A methionine sits on a helix of an ASCH domain-containing protein from Lachnospiraceae, with acidic residues on one side and aromatic rings on the other. This protein is our target, and our binder is a nanobody, numbered sequentially along its chain. All structures and binding effects here are computed rather than measured, and may be mistaken.

Target: MDRAFIVKEHWGNLILDGSKPWEIRGTGTQVRGRVGVIFSGTGMIQGSVEIVGSSLLLREDFDMFRKYHHIPGEFDSLPYGEPHIWYLKEAIRFTEPIPYRHPQGAVIWVNLSKGERKE

Starting binder: QVQLVESGGGLVQAGDSLRLSCAASGLTTNNYAMGWFRQAPGREREFVASILWNSGSSYGTDSVKGRFAISRDNAKNTMYLQMNSLKPEDTAVYYCAAVVITSRYRLKPYWGQGTQVTVSS

Backbone model:
């Protein structure tokens, strides 16, 4: 596991519970495989999840799969010009969260192989 | 080739009930969602309700909560929309939709041809 993404705790808990297999972001991702899940502001990797794909989010996806993304409100209220789905599976919540060193300026991704140790 | 066929539309009076059906064929897995959308003349198509086929978990838009109930019959590959306490503003063509997903992606929605629901005052 050489990368982690940052998410607010509410959404991160839904991801790690397996209740949110669709993470919605402003861009797609080419990252695949097992990644850490960091709750923003905690300094900790709270678990891991597998990213298995990414695609554009259509209005019908938003409407029909609310139980997958959990985002309230309307599609047009999303803060993204071109929202994308990151497809997640096999979420694992750690019983012992792992401290990491937060790189200056990291907002979405943390590269764990560049001196951010995990145990 | 997925096919969705709606039925059960008609002309009813305000306060009446109506049950729509959508029979699906050509779906090769159970990993999909089905839903109802509606389009009134001169308006954009709007979401009404959906159901995740594997779990039976469902969601309906606020304007129909408490009045409409979505359900499924796995044996018949059929989704239903029970519409109670109908109002004139429920008048629309109702469309069945299906979205097939895998863990890695989803396919574009499949659509039925629609069934007309008309609610007179």
């Amino acid at each position: 596991m050489d990368r982690a993404f940052i998410v607010k705790e509410h959404w991160g808990n839904l991801i790690l519970d397996g209740s949110k297999p669709w993470e919605i972001r402003g861009t797609g991702t080419q990252v695949r495989g097992r990644v850490g899940v960091i709750f923003s502001g905690t300094g900790m990797i709270q678990g891991s999840v597998e990213i298995v794909g990414s695609s554009l989010l259509l209005r019908e996806d938003f409407d029909m799969f609310r139980k997958y993304h959990h985002i309230p409100g309307e599609f047009d209220s999303l803060p993204y010009g071109e929202p994308h789905i990151w497809y997640l599976k096999e979420a694992i919540r750690f019983t012992e969260p792992i401290p990491y060193r937060h790189p200056q300026g990291a907002v979405i991704w943390v590269n764990l192989s560049k001196g951010e140790r995990k145990e | 080739q997925v096919q969705l066929v709606e039925s059960g539309g008609g002309l009813v009076q305000a306060g009446d009930s109506l049950r729509l059906s959508c029979a699906a064929s050509g779906l090769t897995t159970n990993n999909y969602a089905m839903g109802w959308f509606r389009q009134a003349p001169g308006r954009e198509r709007e979401f009404v309700a959906s159901i995740l086929w594997n779990s039976g978990s469902s969601y309906g838009t606020d304007s129909v909560k408490g009045r409409f109930a979505i359900s499924r019959d796995n044996a018949k590959n059929t989704m239903y929309l029970q519409m109670n306490s109908l109002k004139p503003e429920d008048t629309a063509v109702y469309y069945c939709a299906a979205v097939v997903i895998t863990s890695r992606y989803r396919l574009k929605p499949y659509w039925g041809q629609g069934t007309q629901v008309t609610v007179s005052s």

The methionine is the target's M64. The binder's framework and CDR loops cover it and its neighbours E60, D61, F65 and Y68, while CDR3 also reaches strands bearing the target's W22, V52 and Y87. Each mutant is compared with the baseline, the best design so far.

Problem: Could S50I with I101L boost binding?

Solution: No, predicted binding falls sharply. In the baseline, CDR2's S50 hydrogen-bonds to the backbone of the target's M64, and CDR3's I101 rests against the target's F65 and Y68. Isoleucine cannot make serine's side-chain bond, but the mutant has no reliable pose, and either edit could be responsible.

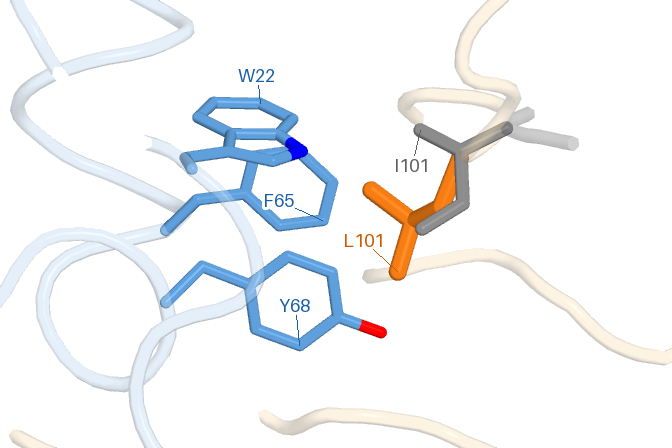
I101L laid onto the earlier pose near the target's W22, F65 and Y68, with the old side chain gray, the new orange and target residues blue. Throughout, dashed lines are the polar contacts of just the one model drawn; the text goes by what most predictions agree on, which may be fewer bonds.

Problem: Do S58G and R106I reduce affinity?

Solution: No, predicted affinity seems steady. CDR3's position 106 loses its salt bridge to the target's D61, but isoleucine lies against the target's W22, D61 and F65 and keeps a backbone bond to Y87. Nonpolar contact may compensate. CDR2's position 58 only grazes the target either way. The baseline stands.

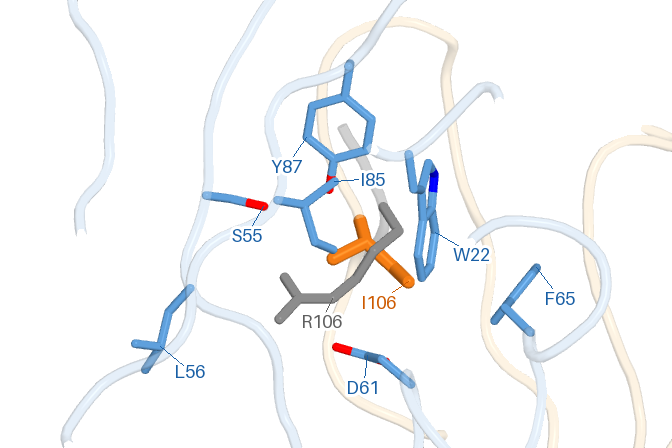
R106I among the target's W22, D61, F65 and Y87.

Problem: Should I prioritize a binder with A33L, L52Q and Y105L?

Solution: No, predicted binding falls steeply. CDR1's A33 and CDR2's L52 both meet the target's F65 in the baseline, while CDR3's Y105 brushes its Y87. Added bulk at 33 or polarity at 52 might disturb that nonpolar fit, but no dependable pose emerges to tell us.

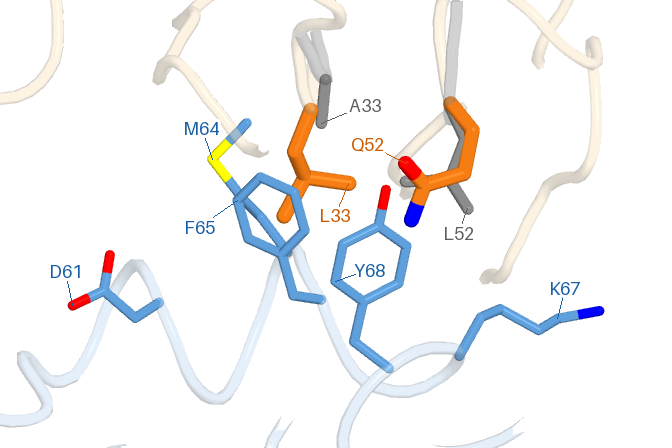
L52Q and A33L laid onto the earlier pose near the target's M64, F65 and Y68.

Problem: I need a binder at least as good as the baseline. Does G35A with A98W and R104I clear that bar?

Solution: No, it is predicted to fall short. CDR1's A35 gains contact with the target's M64, and I104 still meets its V52. However, the bulky W98 in CDR3 finds no lasting partner, and the binder's P109 leaves the target's E60. We cannot apportion the blame.

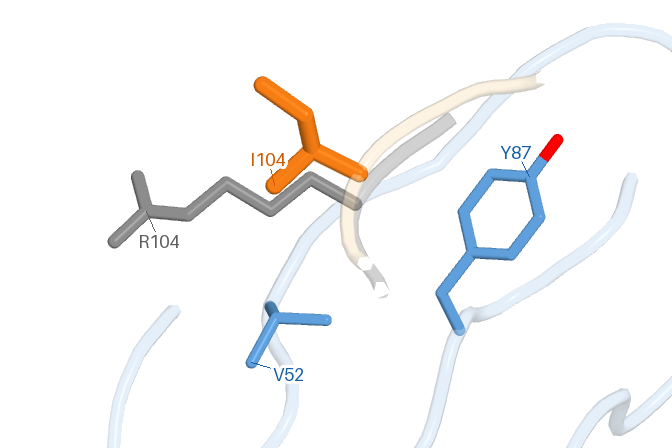
R104I beside the target's V52 and Y87.

Problem: Could V99I strengthen binding?

Solution: Yes, it is predicted to. This CDR3 residue keeps its contacts with the target's M64 and F65 and now reaches E60. The extra carbon plausibly fills space against the helix. This mutant becomes the baseline.

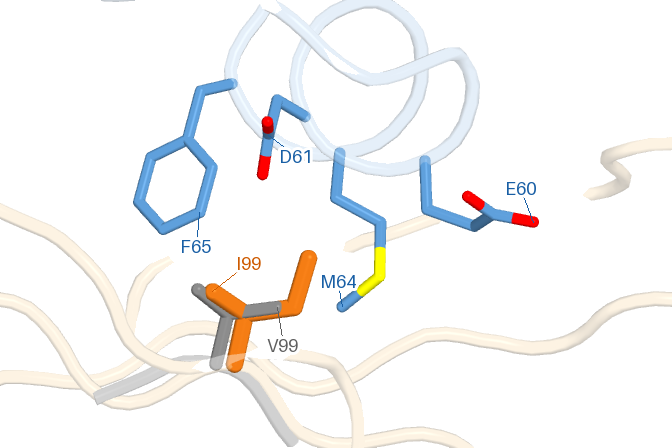
V99I beside the target's E60, M64 and F65.

Problem: Do A33P, A98Y and R106S lower affinity?

Solution: Yes, predicted affinity drops heavily, and the pose becomes uncertain. Proline constrains the binder's backbone near the target's F65, tyrosine adds bulk near M64, and serine cannot replace arginine's salt bridge to D61. That bridge proved expendable earlier, so its loss alone is an unconvincing explanation.

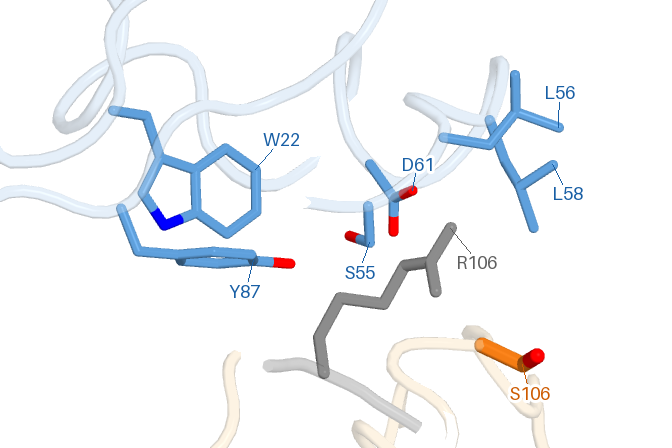
R106S laid onto the earlier pose near the target's W22, D61 and Y87.

Problem: Is L52T with A98G and I101M worth prioritizing?

Solution: No, modelled binding is far weaker. The binder's M101 adds contacts with the target's W22 and Y87, but the shorter T52 abandons F65, K67 and Y68. G98, like alanine, hardly meets the target. The binder's S50 also loses its bond to the target's M64. Losses along the helix may outweigh the gains.

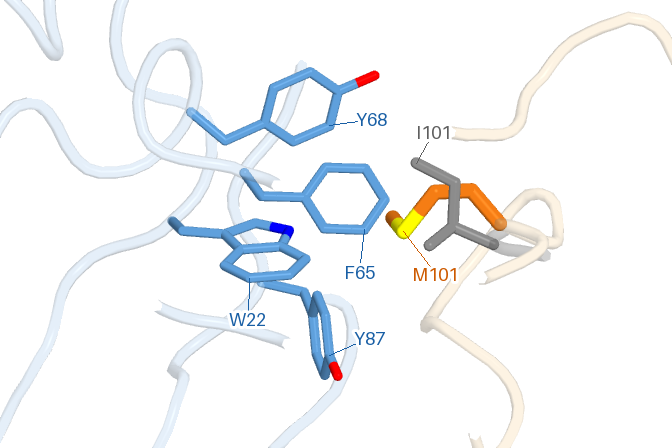
I101M among the target's W22, F65, Y68 and Y87.

Problem: Does A33T at least match the baseline?

Solution: No, it is expected to fall short. Threonine keeps the target's F65 and adds a hydrogen bond to its M64 backbone, yet the binder's R104 and R106 lose packing against the target's V52 and W22. Perhaps a larger residue here nudges CDR3 out of place.

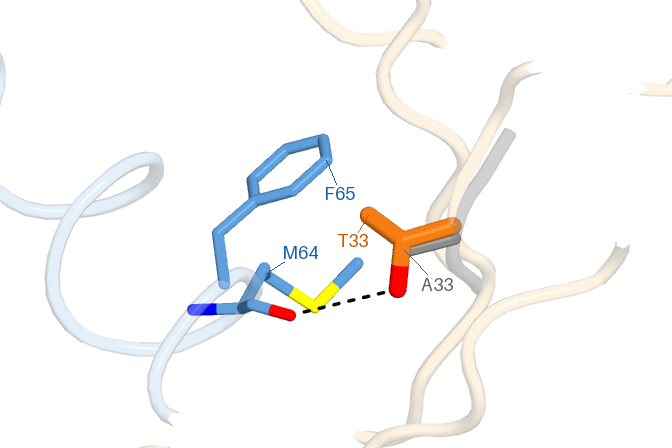
A33T beside the target's M64 and F65.

Problem: Could R104V boost binding?

Solution: No, binding is expected to weaken. CDR3's arginine lies against the target's V52 and hydrogen-bonds to its backbone. Valine, short and nonpolar, only skims V52 and Y87, so this baseline seems to benefit from arginine's reach.

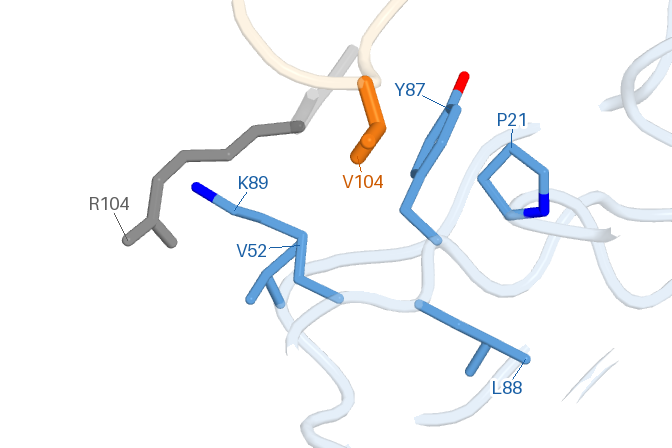
R104V near the target's V52 and Y87, with the old binder laid onto the new pose.

Problem: Do Y59H, I99Y and S103P reduce affinity?

Solution: No, predicted affinity increases. CDR2's H59 preserves the hydrogen bond to the target's R66, Y99 covers the same helix residues as isoleucine, and CDR3's P103 has no stable contact. Elsewhere, the binder's N54 bonds to the target's Y68 and I101 reaches its W22, while R104 and R106 lose contacts. The loops may have resettled, though no single edit earns the credit. All three enter the baseline.

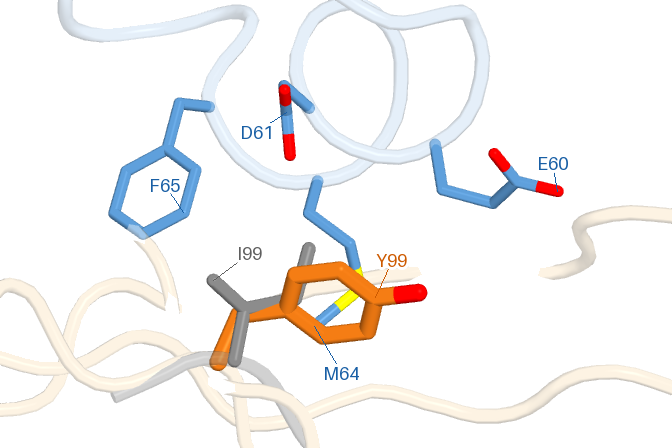
I99Y beside the target's E60, M64 and F65.

Problem: Should I prioritize S50F?

Solution: No, predicted binding falls drastically, leaving no trustworthy pose. Phenylalanine removes the hydroxyl that bonds to the target's M64 backbone and probably crowds the helix. Together with the earlier S50I mutant, this suggests the position wants something small and polar.

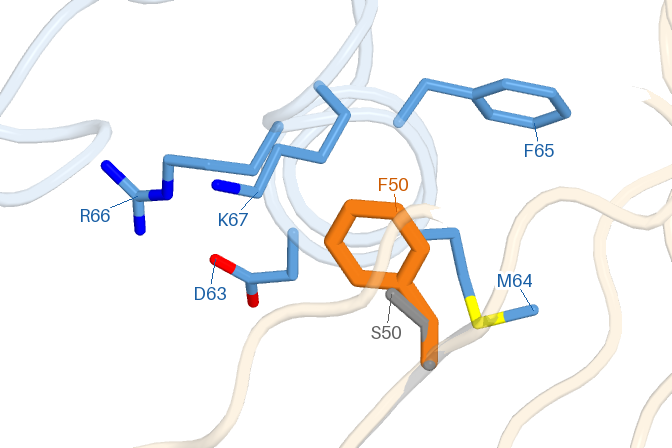
S50F laid onto the earlier pose near the target's D63, M64 and F65.

Problem: I need to equal the baseline or better. Does L107N qualify?

Solution: No, it falls short in the prediction. CDR3's leucine lies against the target's W22, D61 and F65, whereas asparagine retains only F65. The binder's R106 regains its salt bridge to the target's D61, but N54 loses its bond to Y68. A polar amide seems poorly suited to this largely aromatic patch.

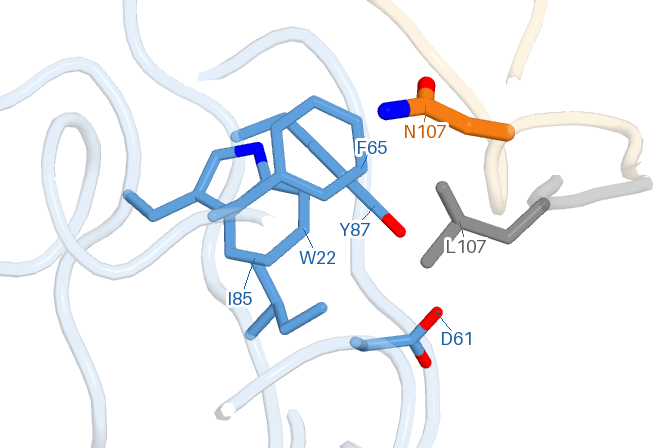
L107N among the target's W22, D61 and F65.

Problem: Could Y99I with P109Q tighten binding?

Solution: Yes, modelled binding is tighter. CDR3's P109 had no persistent contact, but glutamine hydrogen-bonds to the target's E60 and D61, as suits an amide facing carboxylates. I99 adds contact with the target's D61, and framework residues R45 and W111 engage its E60, the arginine through a salt bridge. The credit belongs to the pair, and both enter the baseline.

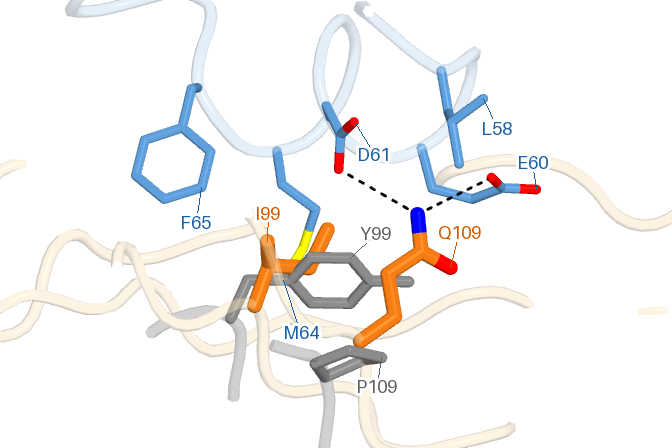
Y99I and P109Q beside the target's E60, D61, M64 and F65.

Problem: Does I99V reduce affinity?

Solution: No, computed affinity seems steady. Valine gives up the target's E60 and D61 but keeps M64 and F65. Isoleucine's extra reach helped earlier and may matter less now that the binder's Q109 engages those acids. We keep I99.

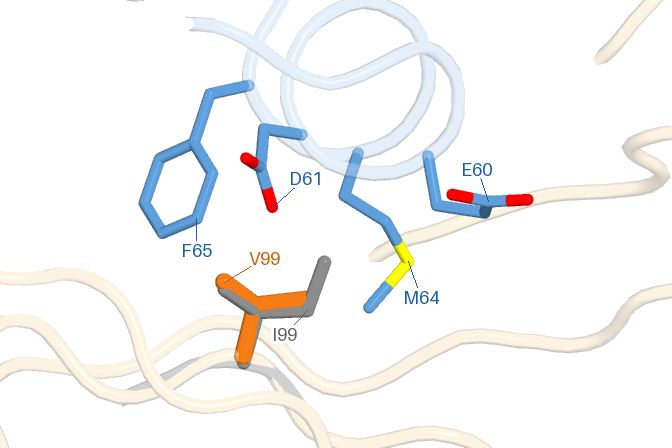
I99V beside the target's E60, D61, M64 and F65.

Problem: Should H59Y with I99V and R104T take priority?

Solution: There is no particular reason, since predicted binding is about unchanged. Y59 loses histidine's bond to the target's D63 backbone but still lies against R66, and V99 keeps the target's M64 and F65. The binder's R104 has already left the interface, which may explain why replacing it is now tolerated. The baseline stays.

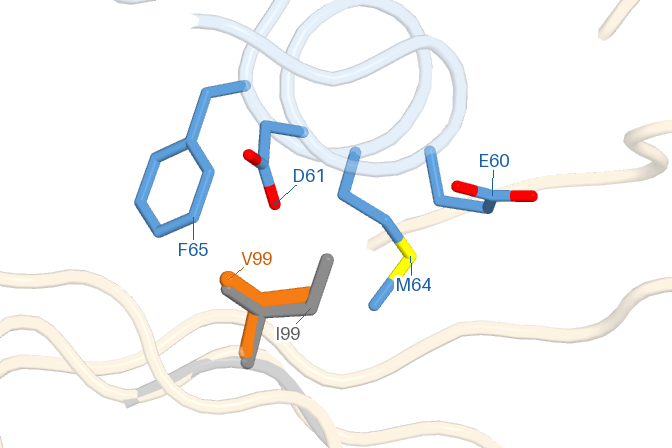
I99V near the target's M64 and F65.

Problem: Does R106Y meet the baseline's standard?

Solution: Yes, it is predicted to roughly match it. By now the arginine only grazes the target's S54, and tyrosine only brushes its S55 and Y87. There seems little to gain or lose, and we keep R106.

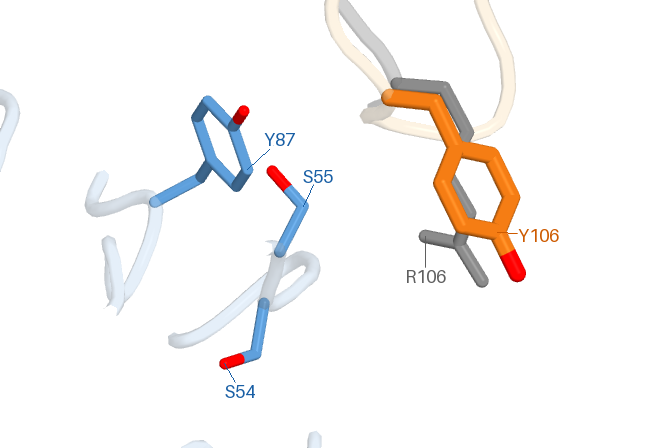
R106Y near the target's S54, S55 and Y87.

Problem: Could Q109D boost binding?

Solution: No, binding is predicted to weaken severely. Both hydrogen bonds to the target's E60 and D61 vanish, the pose moves, and the binder's Y105 leaves the target's V52 and G53. Aspartate is shorter than glutamine and is probably repelled by the two acids.

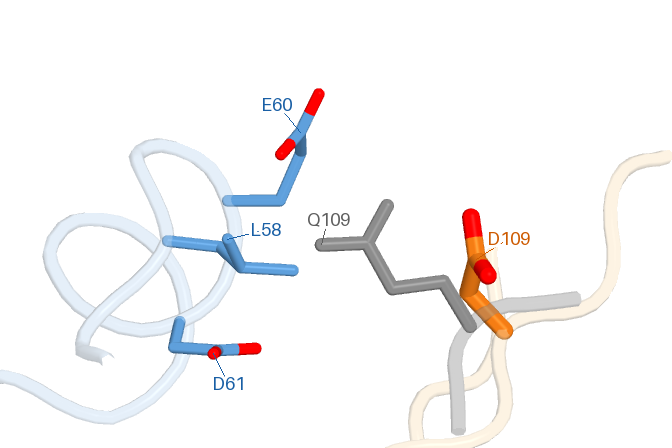
Q109D near the target's L58, E60 and D61.

Problem: Do S57W, I99V and L107K lower affinity?

Solution: Yes, predicted affinity decreases. CDR2's W57 gains contact with the target's K67, and K107 forms a salt bridge with its D61 but leaves W22. The binder's I101 also slips off the target's F65 and Y68. Since I99V alone made little difference, suspicion falls on the other edits, with lost aromatic contacts a plausible cause.

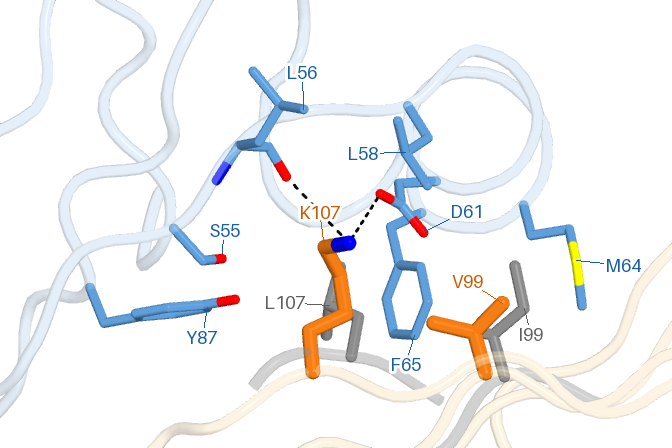
L107K and I99V near the target's L56, D61, M64 and F65.

The best design overall carries Y59H, V99I, S103P and P109Q. It is predicted to bind far better than the start, with a confidently modelled interface.

Final binder: QVQLVESGGGLVQAGDSLRLSCAASGLTTNNYAMGWFRQAPGREREFVASILWNSGSSHGTDSVKGRFAISRDNAKNTMYLQMNSLKPEDTAVYYCAAIVITPRYRLKQYWGQGTQVTVSS

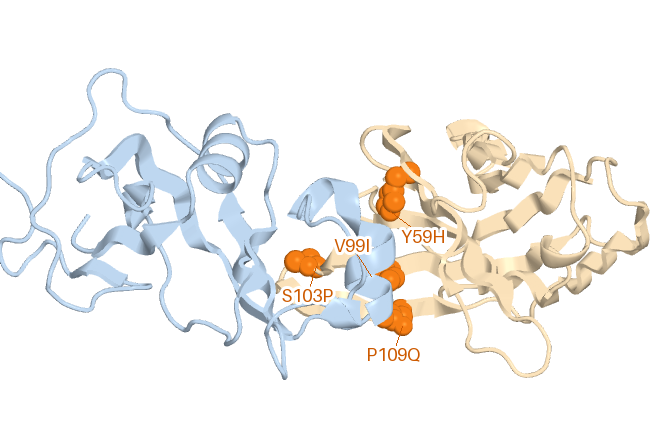
The final complex, with the target pale blue, the binder pale orange and side chains that differ from the start as orange spheres.

What does this target want? Around its M64 and F65, the predictions favor a close fit: small A33, the hydrogen-bonding S50, framework F37 and F47, and a hydrophobic residue at 99, where isoleucine, valine and tyrosine all serve in some setting. Its aromatic W22, F65 and Y68 appear to suit the binder's aliphatic L52, I101 and L107. Its acidic E60 and D61 favor hydrogen-bond donors and positive charge, as supplied by the binder's Q109 and R45.

In the final design, binder positions 59, 104 and 106 look more forgiving. The predictions argue against bulk at 33 or 50, polar replacements for L107 and, above all, a bulky ring at 50 or an acid at 109. They also suggest that a new hydrogen bond or salt bridge may not repay the packing it displaces.